Designing a nanobody against a Methylophilaceae DNA methylase

The target is a DNA methylase from Methylophilaceae, and the sequence used here may be just one domain of it.

Target sequence: MMRKKISAKDLNIKVDSGKEQALFKWFLASYLFGHRISQQIAVRTWQVFMDNGLTSAQKIAGQSWQHLVDLLGEGHYKRYDESTARNLLEMATFLQIRYQGKISHLIQTADNKNALSAKLQEIKGVGPKVSEIFLREIRL

Starting binder, a 114-residue nanobody (VHH): QVQLVESGGGLVQAEGSLRLSCLVSGDTISDYVLGWYRQAPGKQREFVARIDFADRTEYADSVRGRFTISKDNSKKTLYLQMGSLQPEDTAVYYCRLKKYYTYWGQGTQVTVSS

Modelled complex:
């Protein structure tokens, strides 16, 4: 039996383009996958975010906490919805303040994958697992 | 097809100054991290200075206070002003642009005589 990890290609995300939209979409997917939530729920929730145009830190930071809770609920991401909504707002604000809202800018400041992993883990809600998932698709 | 071309290297006496330039073609530079690295004979390439998309700068300890990195976004040019040069600053100096991928120039030789 083959175990399949969801890749950026599976989500139609062209990470190798190096474009901010693609990098952020994959970062958000990695963010949702890297917690104790089923892969099915994480993919559904990610798609809800995509369908609502939440494809950048600026777009997420412009949301109310309650609206993010509601969107997480649409994805069946319900057990940790309140804390995840808070963490998403803090993540988005961190990127806006430190990196002009761009995950690509964070990537540019790291000389190697170890440094990149450390910088990613400064973001609220990003632990070693989220970082590991994100870095599977990043070529430095 | 991003290309980086360094210039401004040469032979200079100890305590002298040089200004290196790096012209970037094929893209703008305002949104990226740029830097200078150097490689002396028999040594690994080492970090010298960098400047990011918010004009924040960082310097290697060995050059802090003597070198100044700057850029001109409209001219797509990165600069390194090197002062109080010593023989140990002798190296090939490389310009680096970091986008998603990393781009290097071919380097310019700086030689500091005692």
């Amino acid at each position: 039996m083959m175990r399949k990890k969801i890749s950026a290609k599976d989500l139609n995300i062209k990470v190798d383009s190096g474009k901010e939209q693609a990098l952020f979409k994959w970062f958000l997917a990695s963010y949702l996958f890297g917690h104790r939530i089923s892969q099915q729920i994480a993919v559904r929730t990610w798609q809800v975010f995509m369908d609502n145009g939440l494809t950048s830190a600026q777009k997420i930071a412009g949301q109310s906490w309650q609206h993010l809770v509601d969107l997480l609920g649409e994805g069946h991401y319900k057990r940790y919805d309140e804390s995840t909504a808070r963490n998403l707002l803090e993540m988005a604000t961190f990127l806006q303040i430190r990196y002009q809202g761009k995950i690509s800018h964070l990537i540019q400041t790291a000389d190697n994958k170890n440094a990149l992993s450390a910088k990613l883990q400064e973001i609220k809600g990003v632990g070693p697992k989220v970082s590991e998932i994100f870095l599977r698709e990043i070529r430095l | 097809q991003v290309q980086l071309v360094e210039s401004g290297g040469g032979l200079v006496q100890a305590e002298g100054s040089l200004r290196l330039s790096c012209l970037v073609s094929g893209d703008t530079i305002s949104d990226y991290v740029l830097g200078w690295y150097r490689q002396a004979p028999g040594k690994q390439r080492e970090f010298v200075a960098r400047i990011d998309f918010a004009d924040r700068t960082e310097y290697a300890d060995s050059v802090r206070g003597r070198f100044t990195i700057s850029k001109d976004n409209s001219k797509k040019t990165l600069y390194l002003q090197m002062g109080s040069l010593q023989p140990e600053d002798t190296a090939v100096y490389y310009c680096r642009l970091k986008k998603y991928y990393t781009y290097w120039g071919q380097g310019t030789q700086v030689t500091v005589s005692s």

The site combines helix and loop residues. One part lies between target R98 and D111 and includes H105 and Q108. The other brings together target V15, D16, G18, L23 and the end of the chain, E137 to L140. Numbering runs sequentially along each chain rather than following an antibody scheme.

Every structure and binding outcome here is computed, not measured. Each design makes substitutions in the parent sequence, meaning the best binder so far, and is compared with it.

1. Binder Y32, in CDR1, only grazes target Q108. Is the Y32H design predicted to be a stronger binder than the parent sequence, or a weaker one? Neither; it comes out about the same and is not kept. H32 also just brushes Q108, which suggests that one ring can stand in for another at this lightly engaged position.

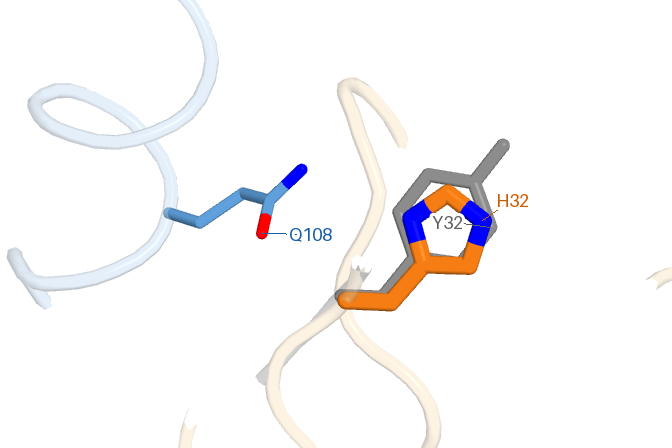
Y32H beside target Q108, with the old side chain in gray, the new one in orange and the target in blue. The close-ups each come from a single predicted structure, whose polar contacts are dashed; some don't hold up in repeat predictions, and the text doesn't count them.

2. Binder V33, in CDR1, rests against target Q108 and hydrogen-bonds to it through the backbone, while binder K99, in CDR3, hardly reaches Q108. Does V33I+K99S enhance predicted binding? Yes, and this design becomes the parent sequence. I33 lies against both target Q108 and T109, and S99 remains marginal. The backbone bond drops out, as do the salt bridges from binder R50 and R96 to target D111. The larger isoleucine may cover the helix surface better, but neither substitution is tested alone, so the credit belongs to the pair.

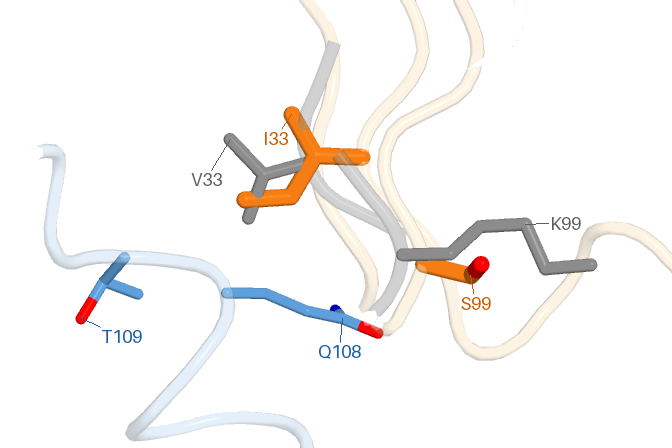
V33I+K99S with target Q108 and T109.

3. Binder Y100, in CDR3, nestles against target G18, L23 and I138 and hydrogen-bonds to the backbone of target R139. Is Y100T likely to strengthen binding? No, it is predicted to weaken it greatly, and the parent sequence stays. T100 only skims these residues and target I107 and L140, although binder Y101 gains contact with R139. Threonine keeps a hydroxyl but is probably too short to fill the space or reach the same backbone partner.

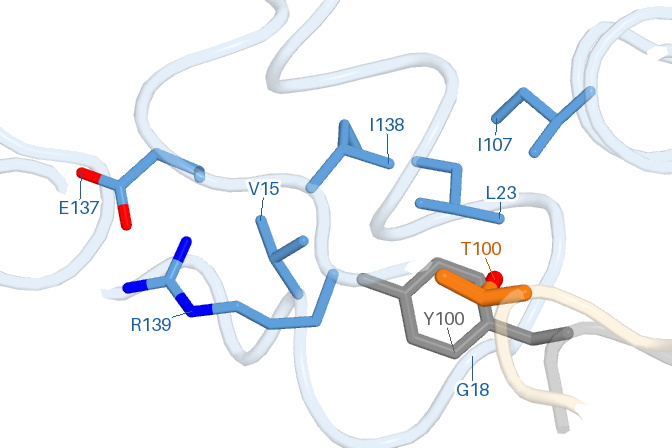
Y100T among target G18, L23, I107, I138 and R139.

4. Binder S99 lightly touches target Q108, and binder Y100 engages target G18, L23, I138 and R139. In which direction does S99T+Y100P shift predicted affinity? Steeply downward, and the pair is dropped. The binder can no longer be placed reliably, so there are no new contacts to read. Proline removes the aromatic ring and restricts the backbone, which could disrupt CDR3, though S99T may also contribute.

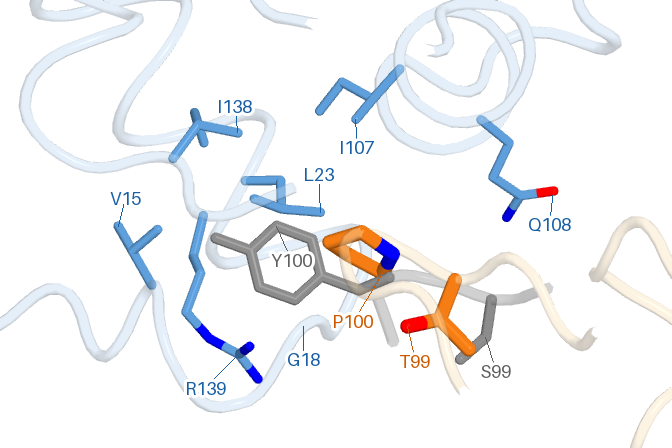
S99T+Y100P with target G18, L23, Q108, I138 and R139.

5. Binder K98, in CDR3, lies along target Q108. Is the K98R design expected to gain or lose affinity? It is expected to gain, and the substitution is carried forward. Binder R98 keeps the Q108 contact and adds hydrogen bonds to the backbone of target I107 and A110. Since the charge is unchanged, the benefit probably comes from arginine's longer reach and its broad guanidinium group, which can bridge separate carbonyl oxygens.

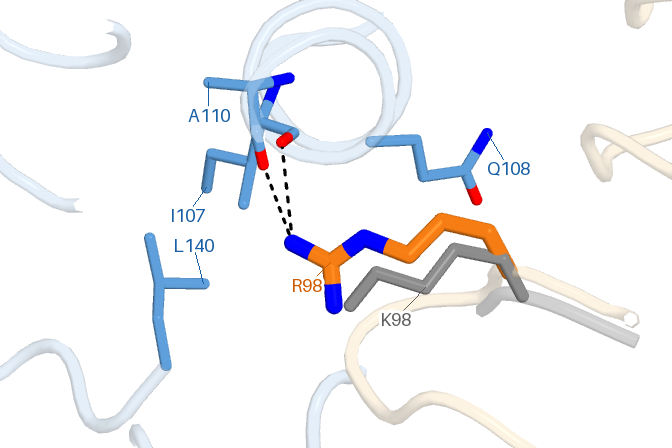
K98R with target I107, Q108, A110 and L140.

6. Binder F53, in CDR2, sits against target H105 and T109, while binder Y100 meets target G18, L23, I138 and R139. Does F53Y+Y100V retain, exceed or fall short of the parent sequence's modelled binding? It falls far short and is set aside. Y53 contacts target Q100 and H105, and V100 contacts target L23 and I107 without the bond to R139. Binder I33 loses target T109, while binder Y101 settles against target D16. Given the result for Y100T, losing that tyrosine is the likelier cause, but the effect of F53Y is not isolated.

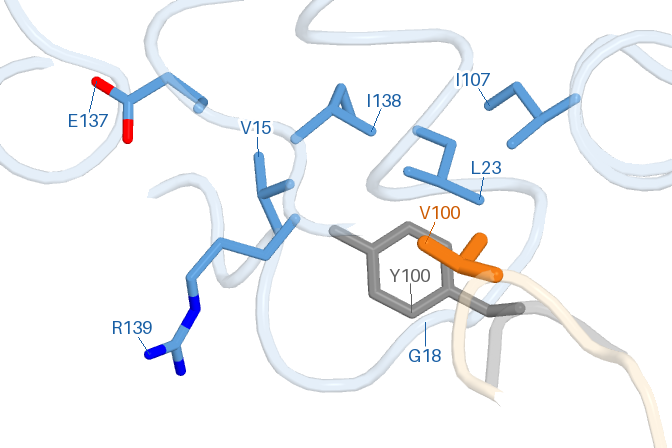
Y100V among target G18, L23, I107, I138 and R139.

7. With binder F53 still against target H105 and T109, does F53W make a stronger or a weaker predicted binder? A stronger one, and it becomes the parent sequence. W53 spreads across target Y99, Q100 and H105 and hydrogen-bonds to target Q108, giving up close contact with T109. The backbone bond from binder position 33 to Q108 also returns. Tryptophan probably suits this partly polar patch because it offers both a wider aromatic face and a ring NH that phenylalanine lacks.

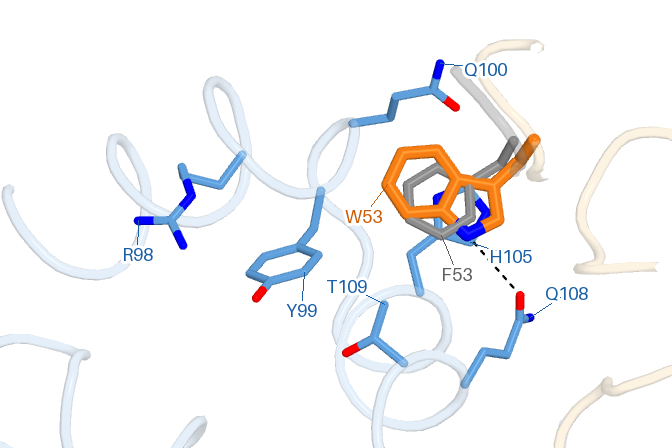
F53W with target Y99, Q100, H105, Q108 and T109.

8. Binder R98 bonds to the backbone of target I107 and A110 and leans on target Q108. Does R98I enhance computed binding? No, it reduces it sharply, so arginine stays. No dependable structure of the complex emerges. Isoleucine is shorter, uncharged and unable to donate side-chain hydrogen bonds, so the result fits a need for a long, positively charged donor, met in part by lysine and better by arginine.

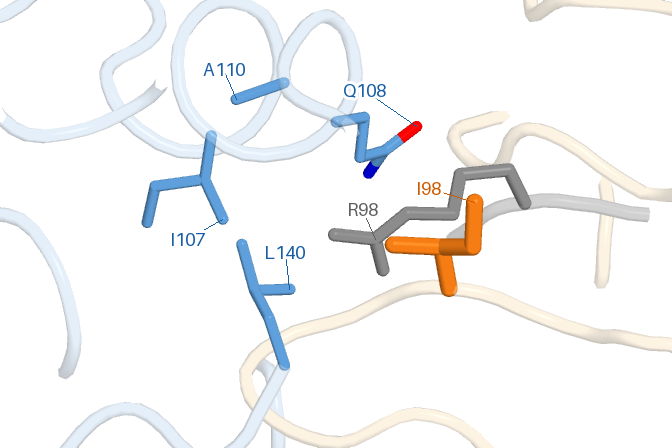
Binder R98I with target I107, Q108, A110 and L140.

9. In the current parent sequence, binder R96, in CDR3, again forms a salt bridge with target D111. Is R96I likely to strengthen binding? No, the prediction is much weaker binding, and the substitution is discarded. I96 makes no consistent contact with the target. Binder R98 takes up a salt bridge with D111 but loses its bond to the backbone of target I107. The arginines appear to divide the work, with R96 meeting the acid and leaving R98 free for the backbone.

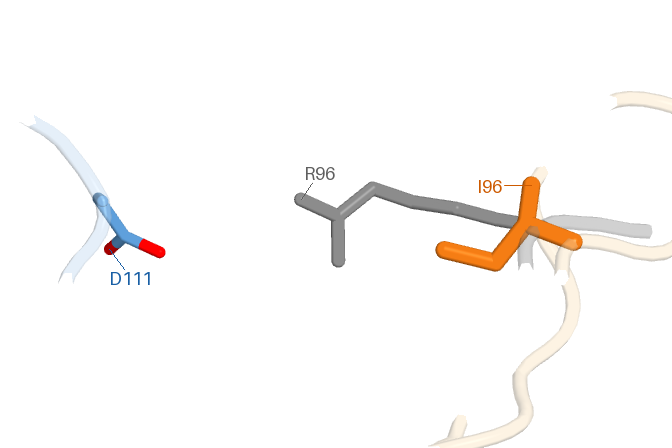
R96I beside target D111.

10. Binder Y32 has only a glancing contact with target Q108. Which way does Y32D move predicted affinity? Downward, and tyrosine is kept. D32 touches Q108 just as lightly, but neighboring binder I33 loses its backbone bond to that residue. Since histidine is tolerated here, a ring may help hold CDR1 in shape, or the added negative charge may be unwelcome next to binder D31.

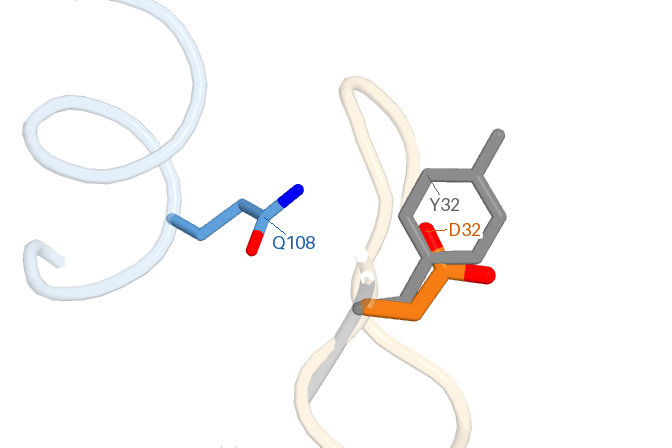
Y32D beside target Q108.

11. Binder I33 fits against target Q108 and T109, with its backbone bonded to Q108. Is the I33H design likely to gain or lose affinity? It is predicted to lose a great deal and is not adopted. H33 makes the same contacts, so these do not explain the drop. One possibility is that a flat, polar ring is costly to bury in a space that suits a branched hydrocarbon.

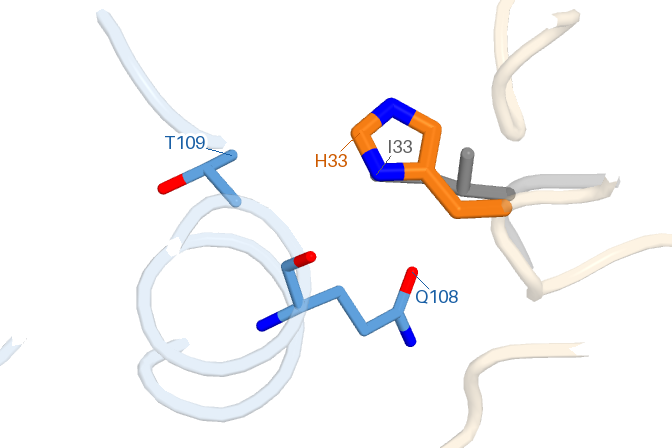
I33H with target Q108 and T109.

12. Binder I33 contacts target Q108 and T109, and binder Y101, in CDR3, hydrogen-bonds to the backbone of target D16. Does I33L+Y101R match, surpass or trail the parent sequence in predicted binding? It trails by a wide margin, and neither substitution is kept. L33 holds on to Q108 but loses T109, and R101 scarcely reaches D16. A bond gained between binder R56 and the backbone of target R98 does not compensate. Leucine's different branching, the loss of the tyrosine, or both could be responsible.

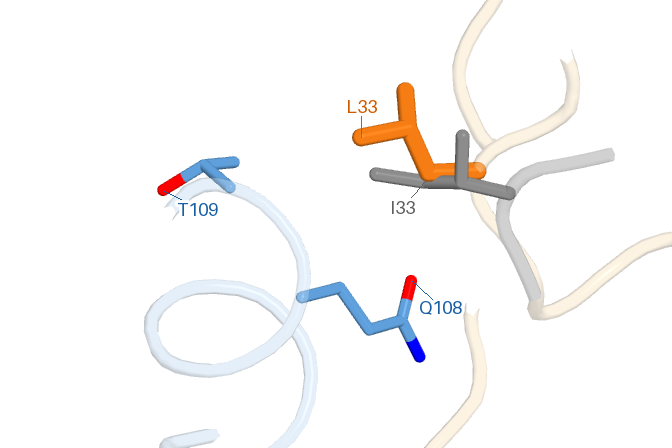
I33L with target Q108 and T109.

13. Binder Y32 sits at the fringe of target Q108. Is the Y32F design modelled as stronger or weaker than the parent sequence? Neither; it is roughly equivalent, and the parent sequence stands. F32 has the same faint contact, so the hydroxyl seems dispensable. Together with the histidine and aspartate results, this points to the ring as the useful feature.

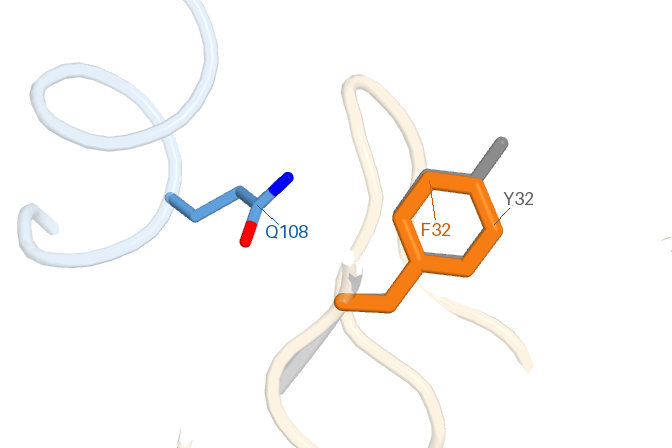
Y32F beside target Q108.

14. Binder Y100 engages target G18, L23, I138 and R139, and binder Y101 bonds to the backbone of target D16. Does Y100R+Y101W improve predicted binding? No, it greatly reduces it, and both tyrosines stay. R100 touches G18 and bonds to the D16 backbone, leaving L23, I138 and R139 behind. W101 lies against target L140, and binder R98 loses its bond to target I107. A flexible, charged side chain is probably a poor replacement for a ring beside nonpolar residues, though the tryptophan may share the blame.

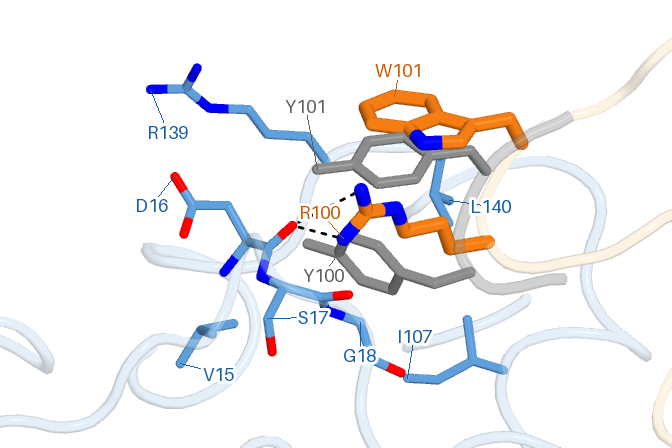
Y100R+Y101W with target D16, G18, I107, R139 and L140.

15. Binder Y32 brushes target Q108, while binder Y101 bonds to the backbone of target D16. Is Y32G+Y101W likely to tighten binding? No, it is expected to weaken it severely, and the design is dropped. G32 remains marginal, and W101 rests against target R139 instead of bonding to D16. Binder I33 loses its backbone bond to Q108, and binder R96 loses its salt bridge with target D111. Glycine may loosen CDR1 while tryptophan shifts CDR3, but their effects cannot be separated.

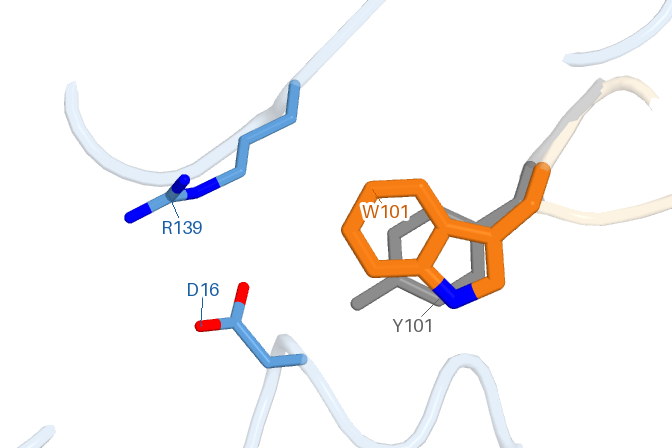
Y101W with target D16 and R139.

16. Binder D31, in CDR1, forms a salt bridge with target K102, a side-chain hydrogen bond to target H105, and backbone bonds to H105 and Q108. Binder W53 covers target Y99, Q100 and H105 and bonds to Q108. Where does D31W+W53L take computed affinity? Far downward, leaving the parent sequence unchanged. The binder's placement is too uncertain to assign contacts. The pair removes both the charge that complements K102 and the broad ring beside H105, and either loss could plausibly undo this side of the interface.

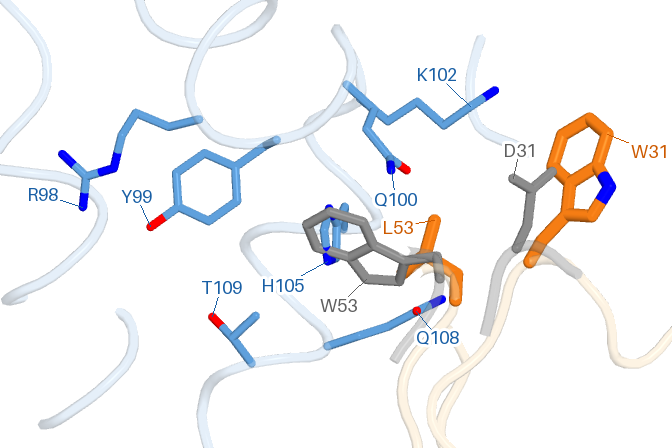
D31W+W53L with target Y99, Q100, K102, H105 and Q108.

17. Binder Y100 lies against target G18, L23 and I138 and bonds to the backbone of target R139. Should Y100D be expected to gain or lose affinity? It is expected to lose heavily, and it is not kept. The complex has no trustworthy predicted arrangement. Aspartate is short, like the threonine and valine tried here, and would probably pay a further penalty for bringing a charge next to L23 and I138.

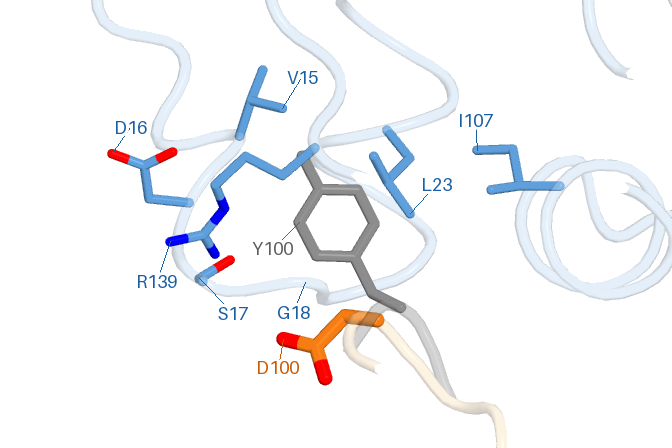
Y100D among target V15, D16, G18, L23, I107 and R139.

18. Binder W53 meets target Y99, Q100, H105 and Q108, and binder Y101 bonds to the backbone of target D16. Does W53Y+Y101F retain, exceed or fall short of the parent sequence's predicted binding? It falls short and is set aside. Y53 keeps Q100 and H105 but loses Y99 and the bond to Q108. F101, lacking a hydroxyl, touches target S17 instead of bonding to D16, and binder D31 loses its side-chain bond to H105. Both positions remain aromatic, so ring size or hydrogen bonding probably matters at one or both.

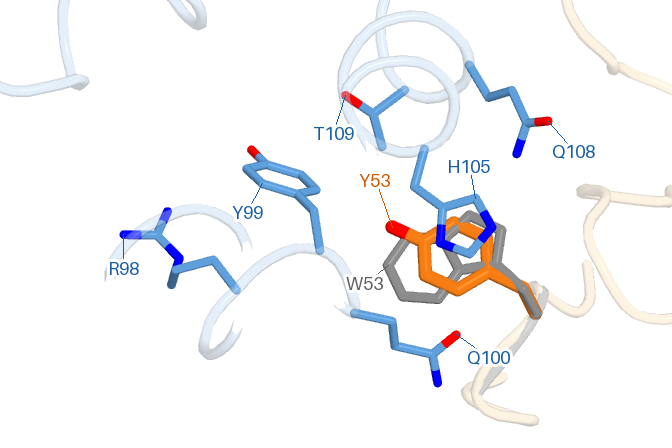
W53Y with target Y99, Q100, H105, Q108 and T109.

The best design overall is design 7, which carries V33I+F53W+K98R+K99S. It is predicted to bind far better than the starting nanobody, and its interface is modelled with confidence.

Final sequence: QVQLVESGGGLVQAEGSLRLSCLVSGDTISDYILGWYRQAPGKQREFVARIDWADRTEYADSVRGRFTISKDNSKKTLYLQMGSLQPEDTAVYYCRLRSYYTYWGQGTQVTVSS

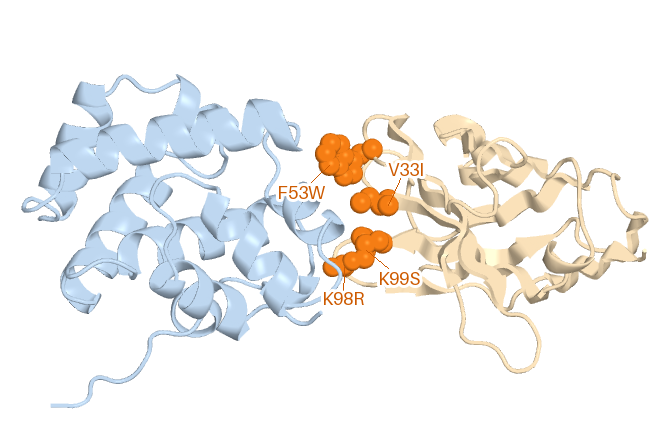
The whole final complex, with the target in pale blue, the binder in pale orange and the side chains that differ from the start as orange spheres.

The predictions favor a binder that surrounds target H105, Q108 and T109 while reaching the patch around target L23 and I138 with CDR3. On the helix side, they prefer tryptophan at binder position 53, for its broad face and hydrogen bond, and arginine at binder position 98, for its bonds to the target backbone. Binder R96 supplies the positive partner for target D111. Isoleucine suits binder position 33, although its gain comes together with K99S. Binder D31 complements target K102 and H105, but its contribution is never tested alone.

On the other side, the predictions strongly favor tyrosine at binder position 100, where a ring covers nonpolar surface and a hydroxyl can reach the target backbone. They also lean toward tyrosine at binder position 101, with evidence only from paired substitutions. Binder position 32 accepts tyrosine, phenylalanine or histidine about equally. The binder changes they disfavor are small or charged residues at 100, isoleucine in place of the arginines at 96 and 98, histidine at 33 and aspartate at 32.